# Nanobody design against the ribosomal silencing factor RsfS

Target, RsfS from the PVC group: MDVMMTAEEQARRIAQALEDCKGTDVKVYDVRGKSALADFYVVATGAAAPHLKALIAASQRAMKEAGVASYRTSGDPESGWIVVDYIDVIVHVFSPEARAYYALEKLWV

Starting nanobody, numbered sequentially rather than by an antibody scheme: QVQLQESGGGLVQAGGSLRLSCAASGSSFSSIPIGWYRQAPGKQREFVAISLGGFLRLAGSVKGRFTISRDNAKNTVYLQMNSLEPEDTAVYYCNVNQKDSNYWGQGTQVTVSA

All structures, and every verdict on whether a change strengthened, weakened or maintained binding, came from computation rather than measurement.

## 1. G to M at position 53 and K to H at position 99

The binder's G53 in CDR2 grazed target S74, and its K99 in CDR3 only brushed target E78. The double mutant ranked lower than the starting nanobody, which remained the working design. It had no reliable pose. Methionine may have crowded the loop, or histidine may have suited the acidic E78 less well, but the two effects could not be separated.

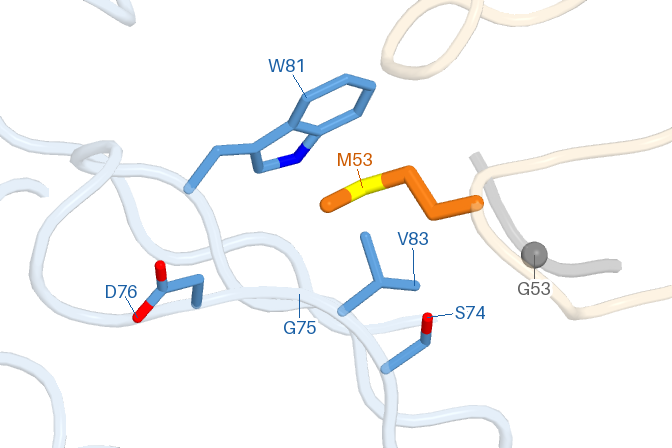
G to M at position 53 near target S74, G75 and W81, with the old side chain gray, the new one orange and target residues blue. These views use one predicted model apiece and draw its polar contacts as dashes; the text counts only contacts that most of the models share.

## 2. P to F at position 33 and N to I at position 97

P33 in CDR1 rested against target W81 and Y102. N97 in CDR3 lay against target Y101 and hydrogen-bonded through its backbone to Y102. Together the changes were computed to be unfavorable, and no convincing complex emerged. Two bulkier side chains may have overfilled the space around these aromatic rings, though either alone could have been responsible.

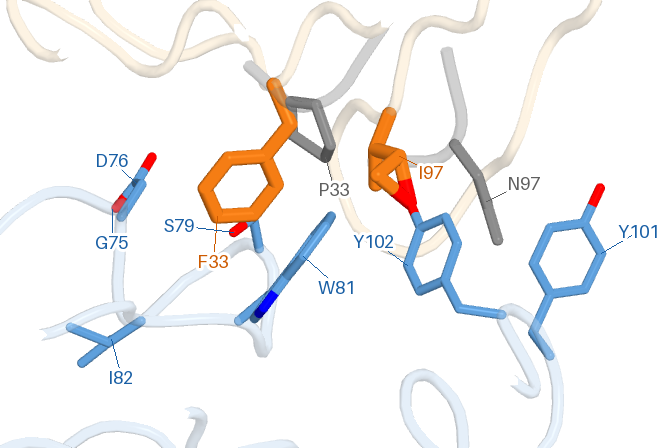
P to F at position 33 and N to I at position 97, with target W81, Y101 and Y102.

## 3. F to I at position 55

F55 in CDR2 sat in a largely hydrophobic patch formed by target L37, Y41, W81, V83, I90 and H92. The mutant was inferior by the score and could not be placed with confidence. Isoleucine is also hydrophobic, so the patch probably needed the reach and flat shape of the ring as well.

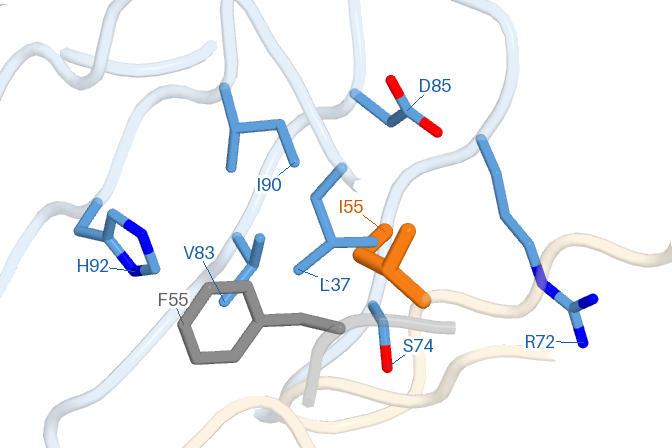
F to I at position 55, with target L37, V83, I90 and H92.

## 4. N to G at position 97

This change removed the binder side chain that lay against target Y101. It ranked lower, with an uncertain pose. Glycine could in principle keep the backbone bond to target Y102, so lost packing or a looser CDR3 was the likelier cause.

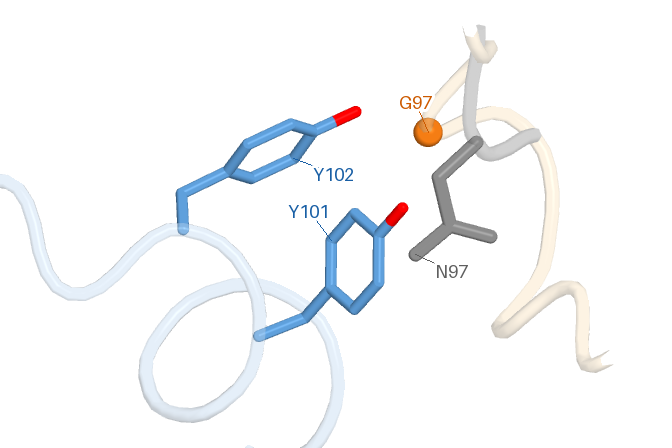
N to G at position 97, with target Y101 and Y102.

## 5. L to P at position 56

L56 in CDR2 touched only L37 on the target. Proline was computed to be unfavorable here and gave no dependable binding mode. Its constrained backbone may have distorted the loop next to the binder's F55.

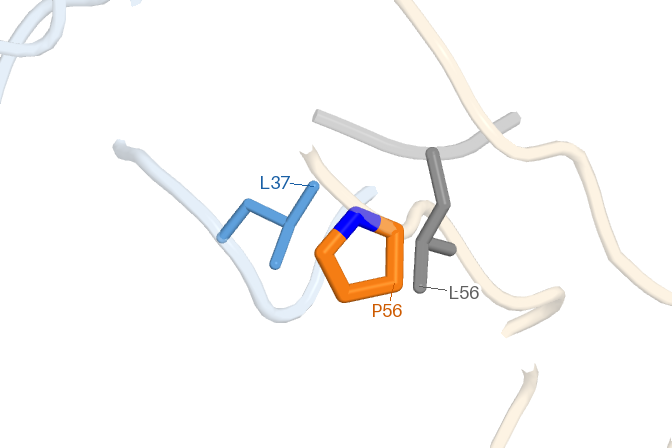
L to P at position 56, with target L37.

## 6. P to I at position 33

The binder's proline, nestled against target W81 and Y102, was this time replaced on its own. By the score, the mutant was inferior, and its placement was unresolved. A compact, rigid proline may have fitted these rings better than a larger hydrophobic residue could.

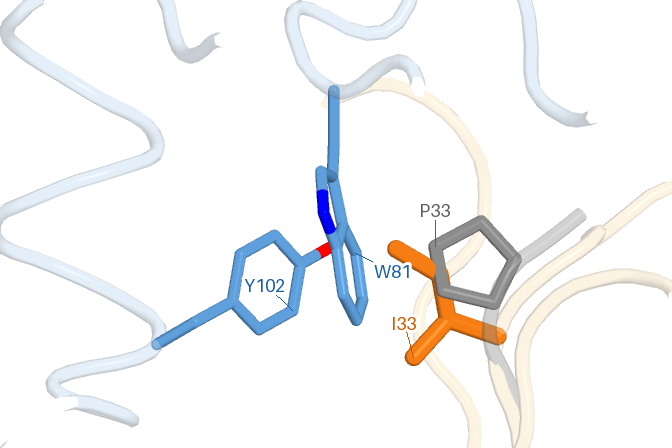
P to I at position 33, with target W81 and Y102.

## 7. N to D at position 97

Aspartate kept the shape of the binder's asparagine, which contacted target Y101 and Y102, but added a negative charge. The mutant ranked below the working design and lacked a trustworthy pose. Shielding a carboxylate from water against aromatic rings, with no positive partner, was probably costly.

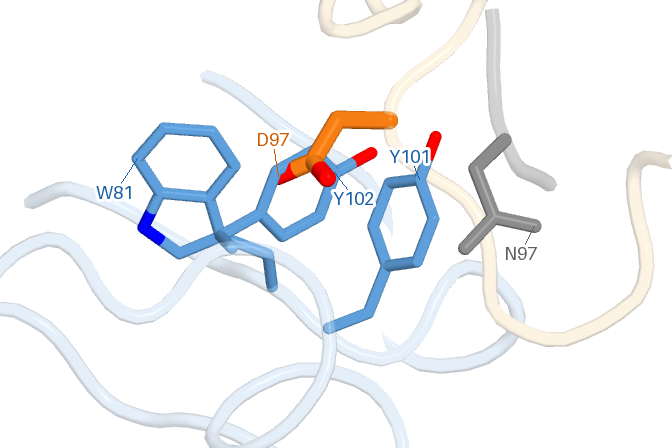
N to D at position 97, overlaid on the earlier design's pose, with target W81, Y101 and Y102.

## 8. F to K at position 55

A flexible, charged side chain replaced the binder ring that lay among target L37, Y41, W81 and their neighbors. The change was computed to be unfavorable, and the model did not settle on a pose. Lysine likely lost the ring's packing while bringing charge into a nonpolar site.

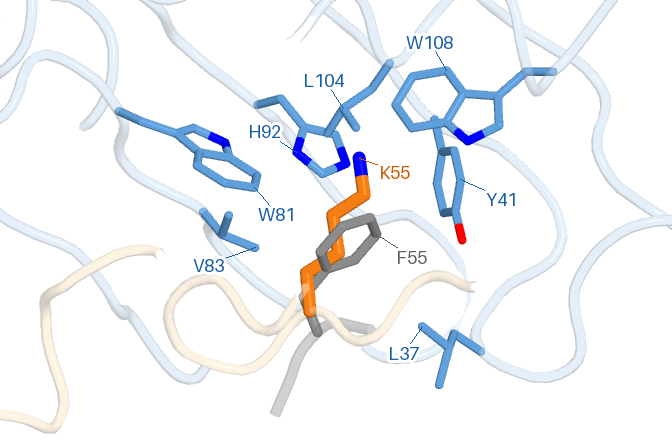
K in place of F at position 55, overlaid on the earlier design's pose, with target L37, Y41, W81, V83 and H92.

## 9. N to F at position 95

N95 in CDR3 formed a hydrogen bond with target Y101. The phenylalanine mutant proved inferior by the score, with no clear docking arrangement. Its side chain could not make that bond and may also have been too large.

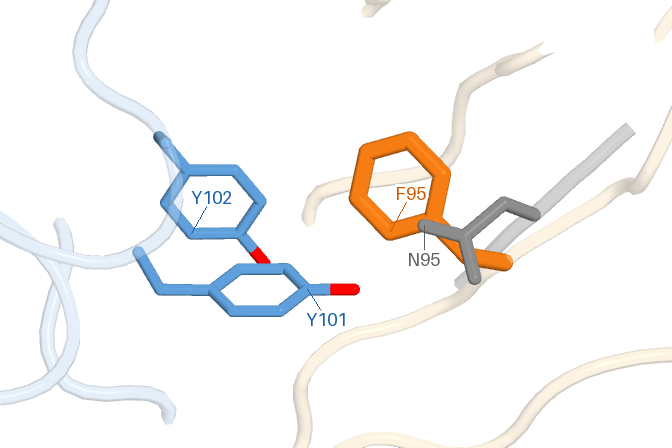
N to F at position 95, with target Y101 and Y102.

## 10. N to Y at position 95

The same binder asparagine, bonded to target Y101, was exchanged for a ring bearing a hydroxyl. This mutant ranked lower and had no reliable pose either. The hydroxyl sits much farther from the backbone than the amide did, so both aromatic mutants suggested a need for a short polar group.

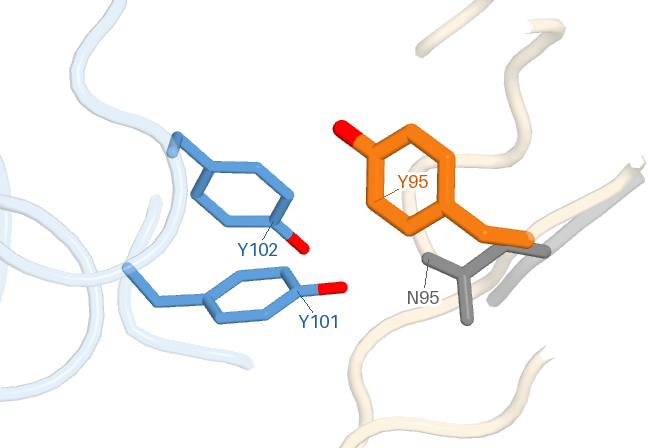
N to Y at position 95, with target Y101 and Y102.

## 11. Q to T at position 98

Q98 in CDR3 leaned on target S79. The mutant ranked about level with the working design and was not adopted. T98 made no lasting contact, while the binder's K99 gained a salt bridge to target E78. The loss and gain may have offset each other, or both may have mattered little.

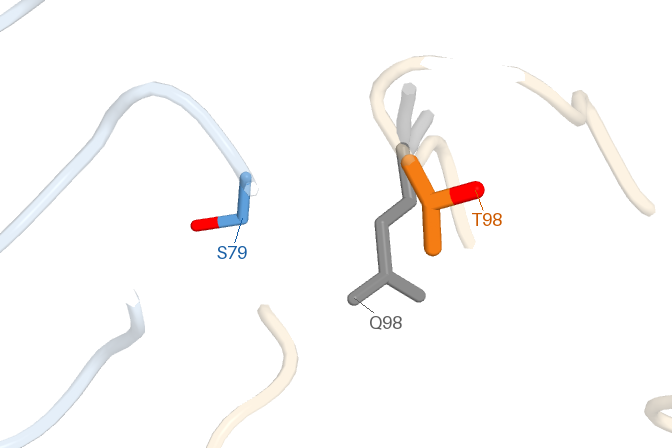
Q to T at position 98, with target S79.

## 12. F to Y at position 55 and N to M at position 97

The binder's F55 filled the patch around target W81, and its N97 contacted target Y101 and Y102. The pair was computed to be unfavorable and yielded no credible complex. A hydroxyl may have been unwelcome in the hydrophobic patch, or flexible methionine may have packed poorly on the tyrosines. Neither change was tested alone.

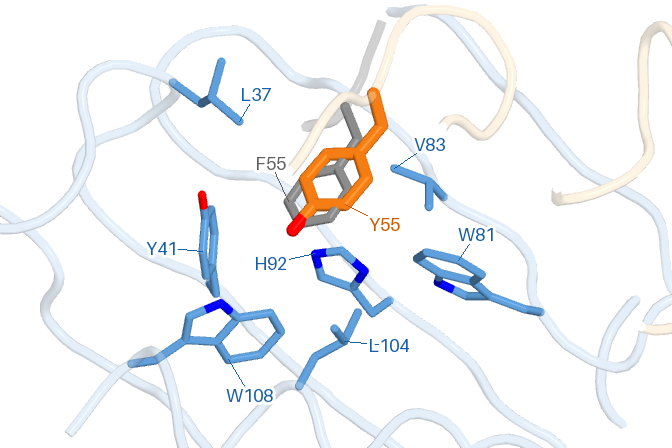
F to Y at position 55, with target L37, Y41, W81, V83 and H92.

## 13. G to S at position 53 and L to I at position 56

In CDR2, G53 skimmed target S74 and L56 rested on target L37. The mutant was inferior by the score, and its pose was uncertain. Those few contacts did not explain the result, although either change might have disturbed the shape of the loop carrying F55.

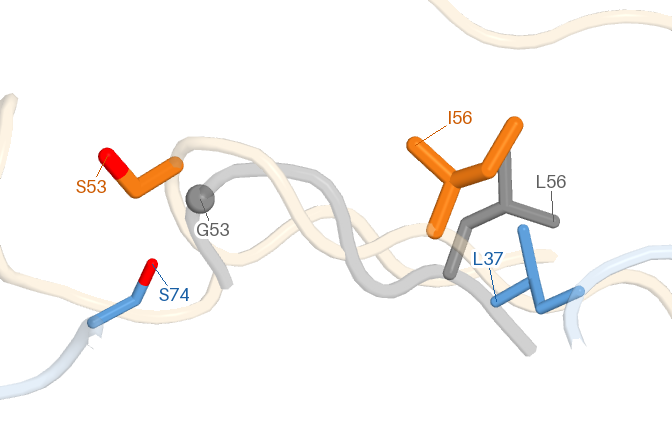
L to I at position 56 and G to S at position 53, with target L37 and S74.

## 14. R to M at position 57 and D to N at position 100

R57 in CDR2 lay against target L107 and W108 and hydrogen-bonded to the L107 backbone. D100 in CDR3 had no persistent target contact. This mutant ranked higher and became the working design, carrying both changes forward.

M57 gave up the hydrogen bond but packed against target L104 as well as L107 and W108, while N100 remained without a stable contact. An uncharged side chain plausibly suited this hydrophobic helical surface better than arginine. Removing the charge at position 100 could also have contributed.

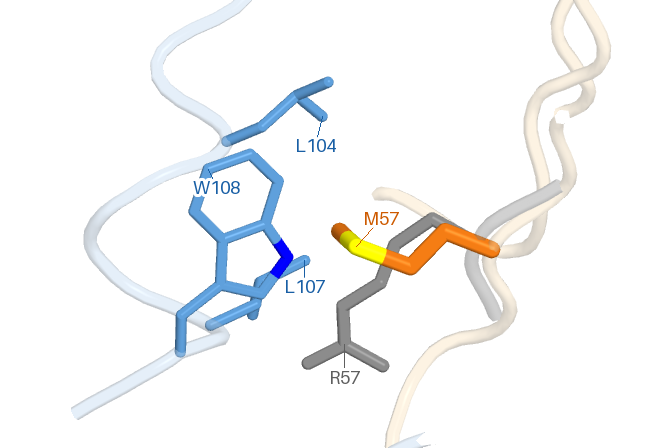
R to M at position 57, with target L104, L107 and W108.

## 15. F to G at position 55

In the new working design, F55 contacted target L37, Y41, W81, V83 and H92. Removing its side chain was computed to be strongly unfavorable, and no dependable pose remained. Glycine presumably left the patch empty, which supported the view that the ring was a main anchor.

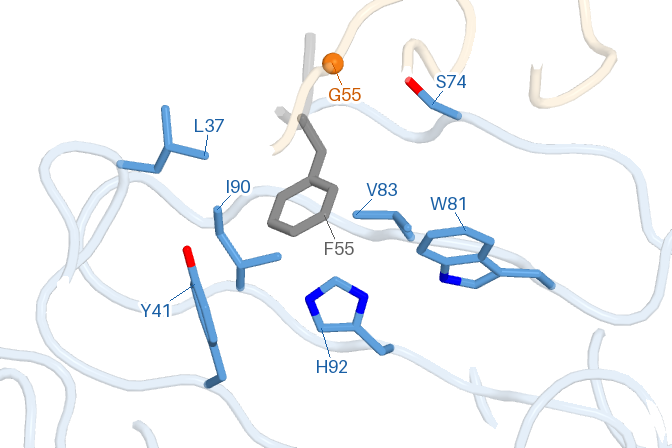
F to G at position 55, with target L37, Y41, W81, V83 and H92.

## 16. Q to H at position 98

By this stage the binder's Q98 made no consistent contact with the target. Histidine was essentially neutral by the score, and glutamine was kept. H98 did not engage the target either, so this side chain appeared to contribute little.

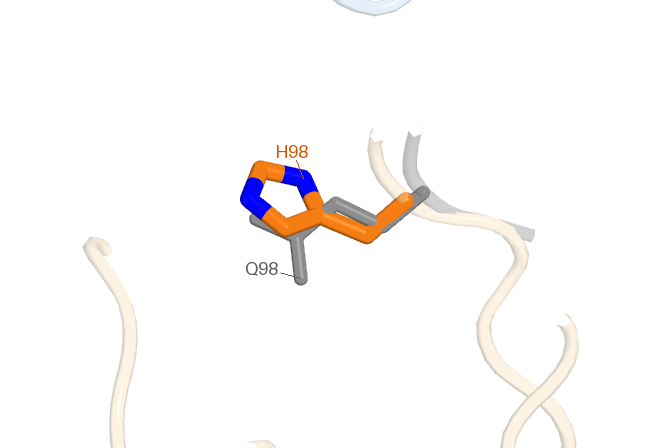
Q to H at position 98, with no target residue close enough to be drawn.

## 17. N to Y at position 97

In the working design, the binder's N97 touched only target Y101. The tyrosine mutant was superior by the score and took over as the working design. Y97 packed against A98, Y101 and Y102 on a target helix. A broad, neutral ring probably covered this surface in a way that glycine and aspartate could not. Isoleucine and methionine also lack a ring, but had been tried only alongside other changes.

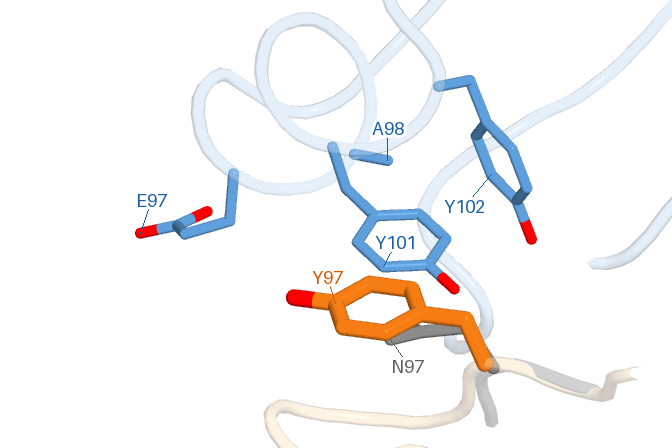
N to Y at position 97, with target E97, A98, Y101 and Y102.

## 18. N to E at position 102

The binder's N102 in CDR3 both packed against and hydrogen-bonded to target Y101. Glutamate was computed to be favorable and was carried forward. E102 kept both interactions, while the binder's F55 lost contacts it had at this stage with target V83 and I90. A carboxylate may have accepted a better hydrogen bond from the tyrosine hydroxyl, but the contacts alone did not account for the gain.

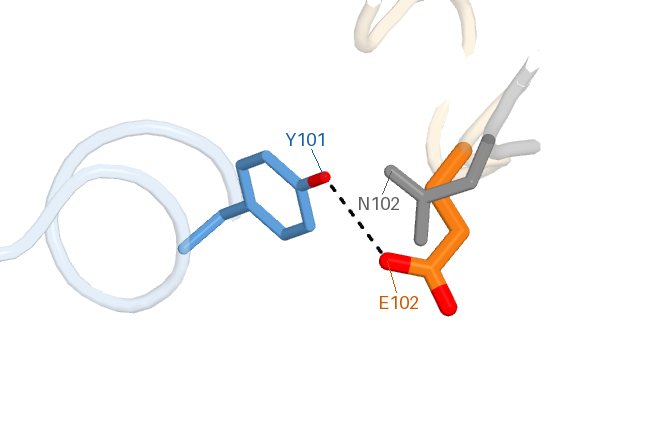
N to E at position 102, with target Y101.

## 19. M to Q at position 57

The binder's M57 lay against target L104, L107 and W108. With glutamine, the mutant ranked above the working design and replaced it. Q57 no longer reached L104, but it kept the packing on L107 and formed a hydrogen bond with W108. It seemed to combine methionine's lack of charge with an ability to hydrogen-bond, as arginine had done.

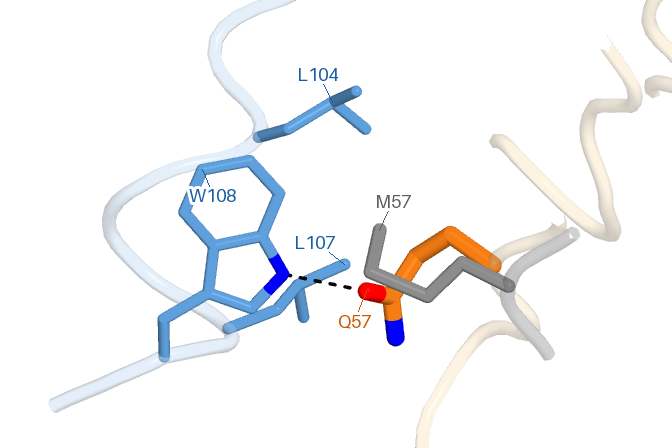
M to Q at position 57, with target L104, L107 and W108.

## Final design and what the target favored

The best design overall was mutant 19: QVQLQESGGGLVQAGGSLRLSCAASGSSFSSIPIGWYRQAPGKQREFVAISLGGFLQLAGSVKGRFTISRDNAKNTVYLQMNSLEPEDTAVYYCNVYQKNSEYWGQGTQVTVSA

It differed from the start by R to Q at position 57, N to Y at position 97, D to N at position 100 and N to E at position 102. It ranked far higher than the starting nanobody, and its interface was predicted with confidence. In this model, the binder's N100 touched target E97, and its S31 and K99 made backbone hydrogen bonds with target D76 and E78, respectively.

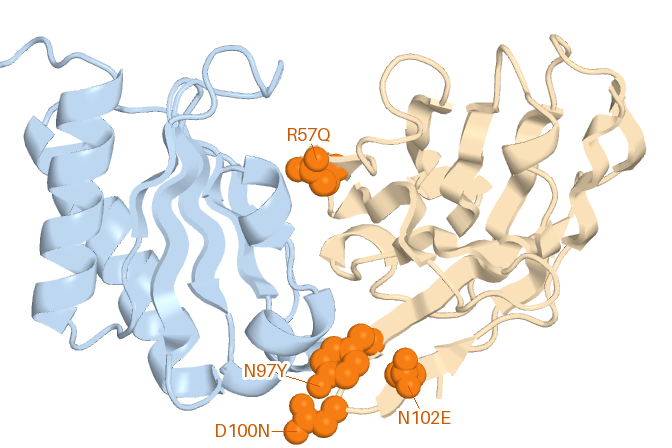
The whole final complex, with the target pale blue, the binder pale orange and the side chains that differ from the start as orange spheres.

The predictions favored a hydrophobic center, with phenylalanine at binder position 55 against target L37, Y41, W81 and H92, and proline at 33 against target W81 and Y102. The binder's F47, I50 and L52 extended this packing but were never varied.

Around target Y101, the models preferred an aromatic ring at binder position 97, a short hydrogen-bonding side chain at 95 and glutamate at 102. Beside target L107 and W108, they favored a neutral residue at 57 that could both pack and hydrogen-bond. Position 98 tolerated both replacements tried.

The predictions argued against smaller or charged residues at binder position 55, larger hydrophobic ones at 33, rings at 95, glycine or aspartate at 97, and proline at 56. Changes to the binder's G53 also ranked lower, though only in double mutants.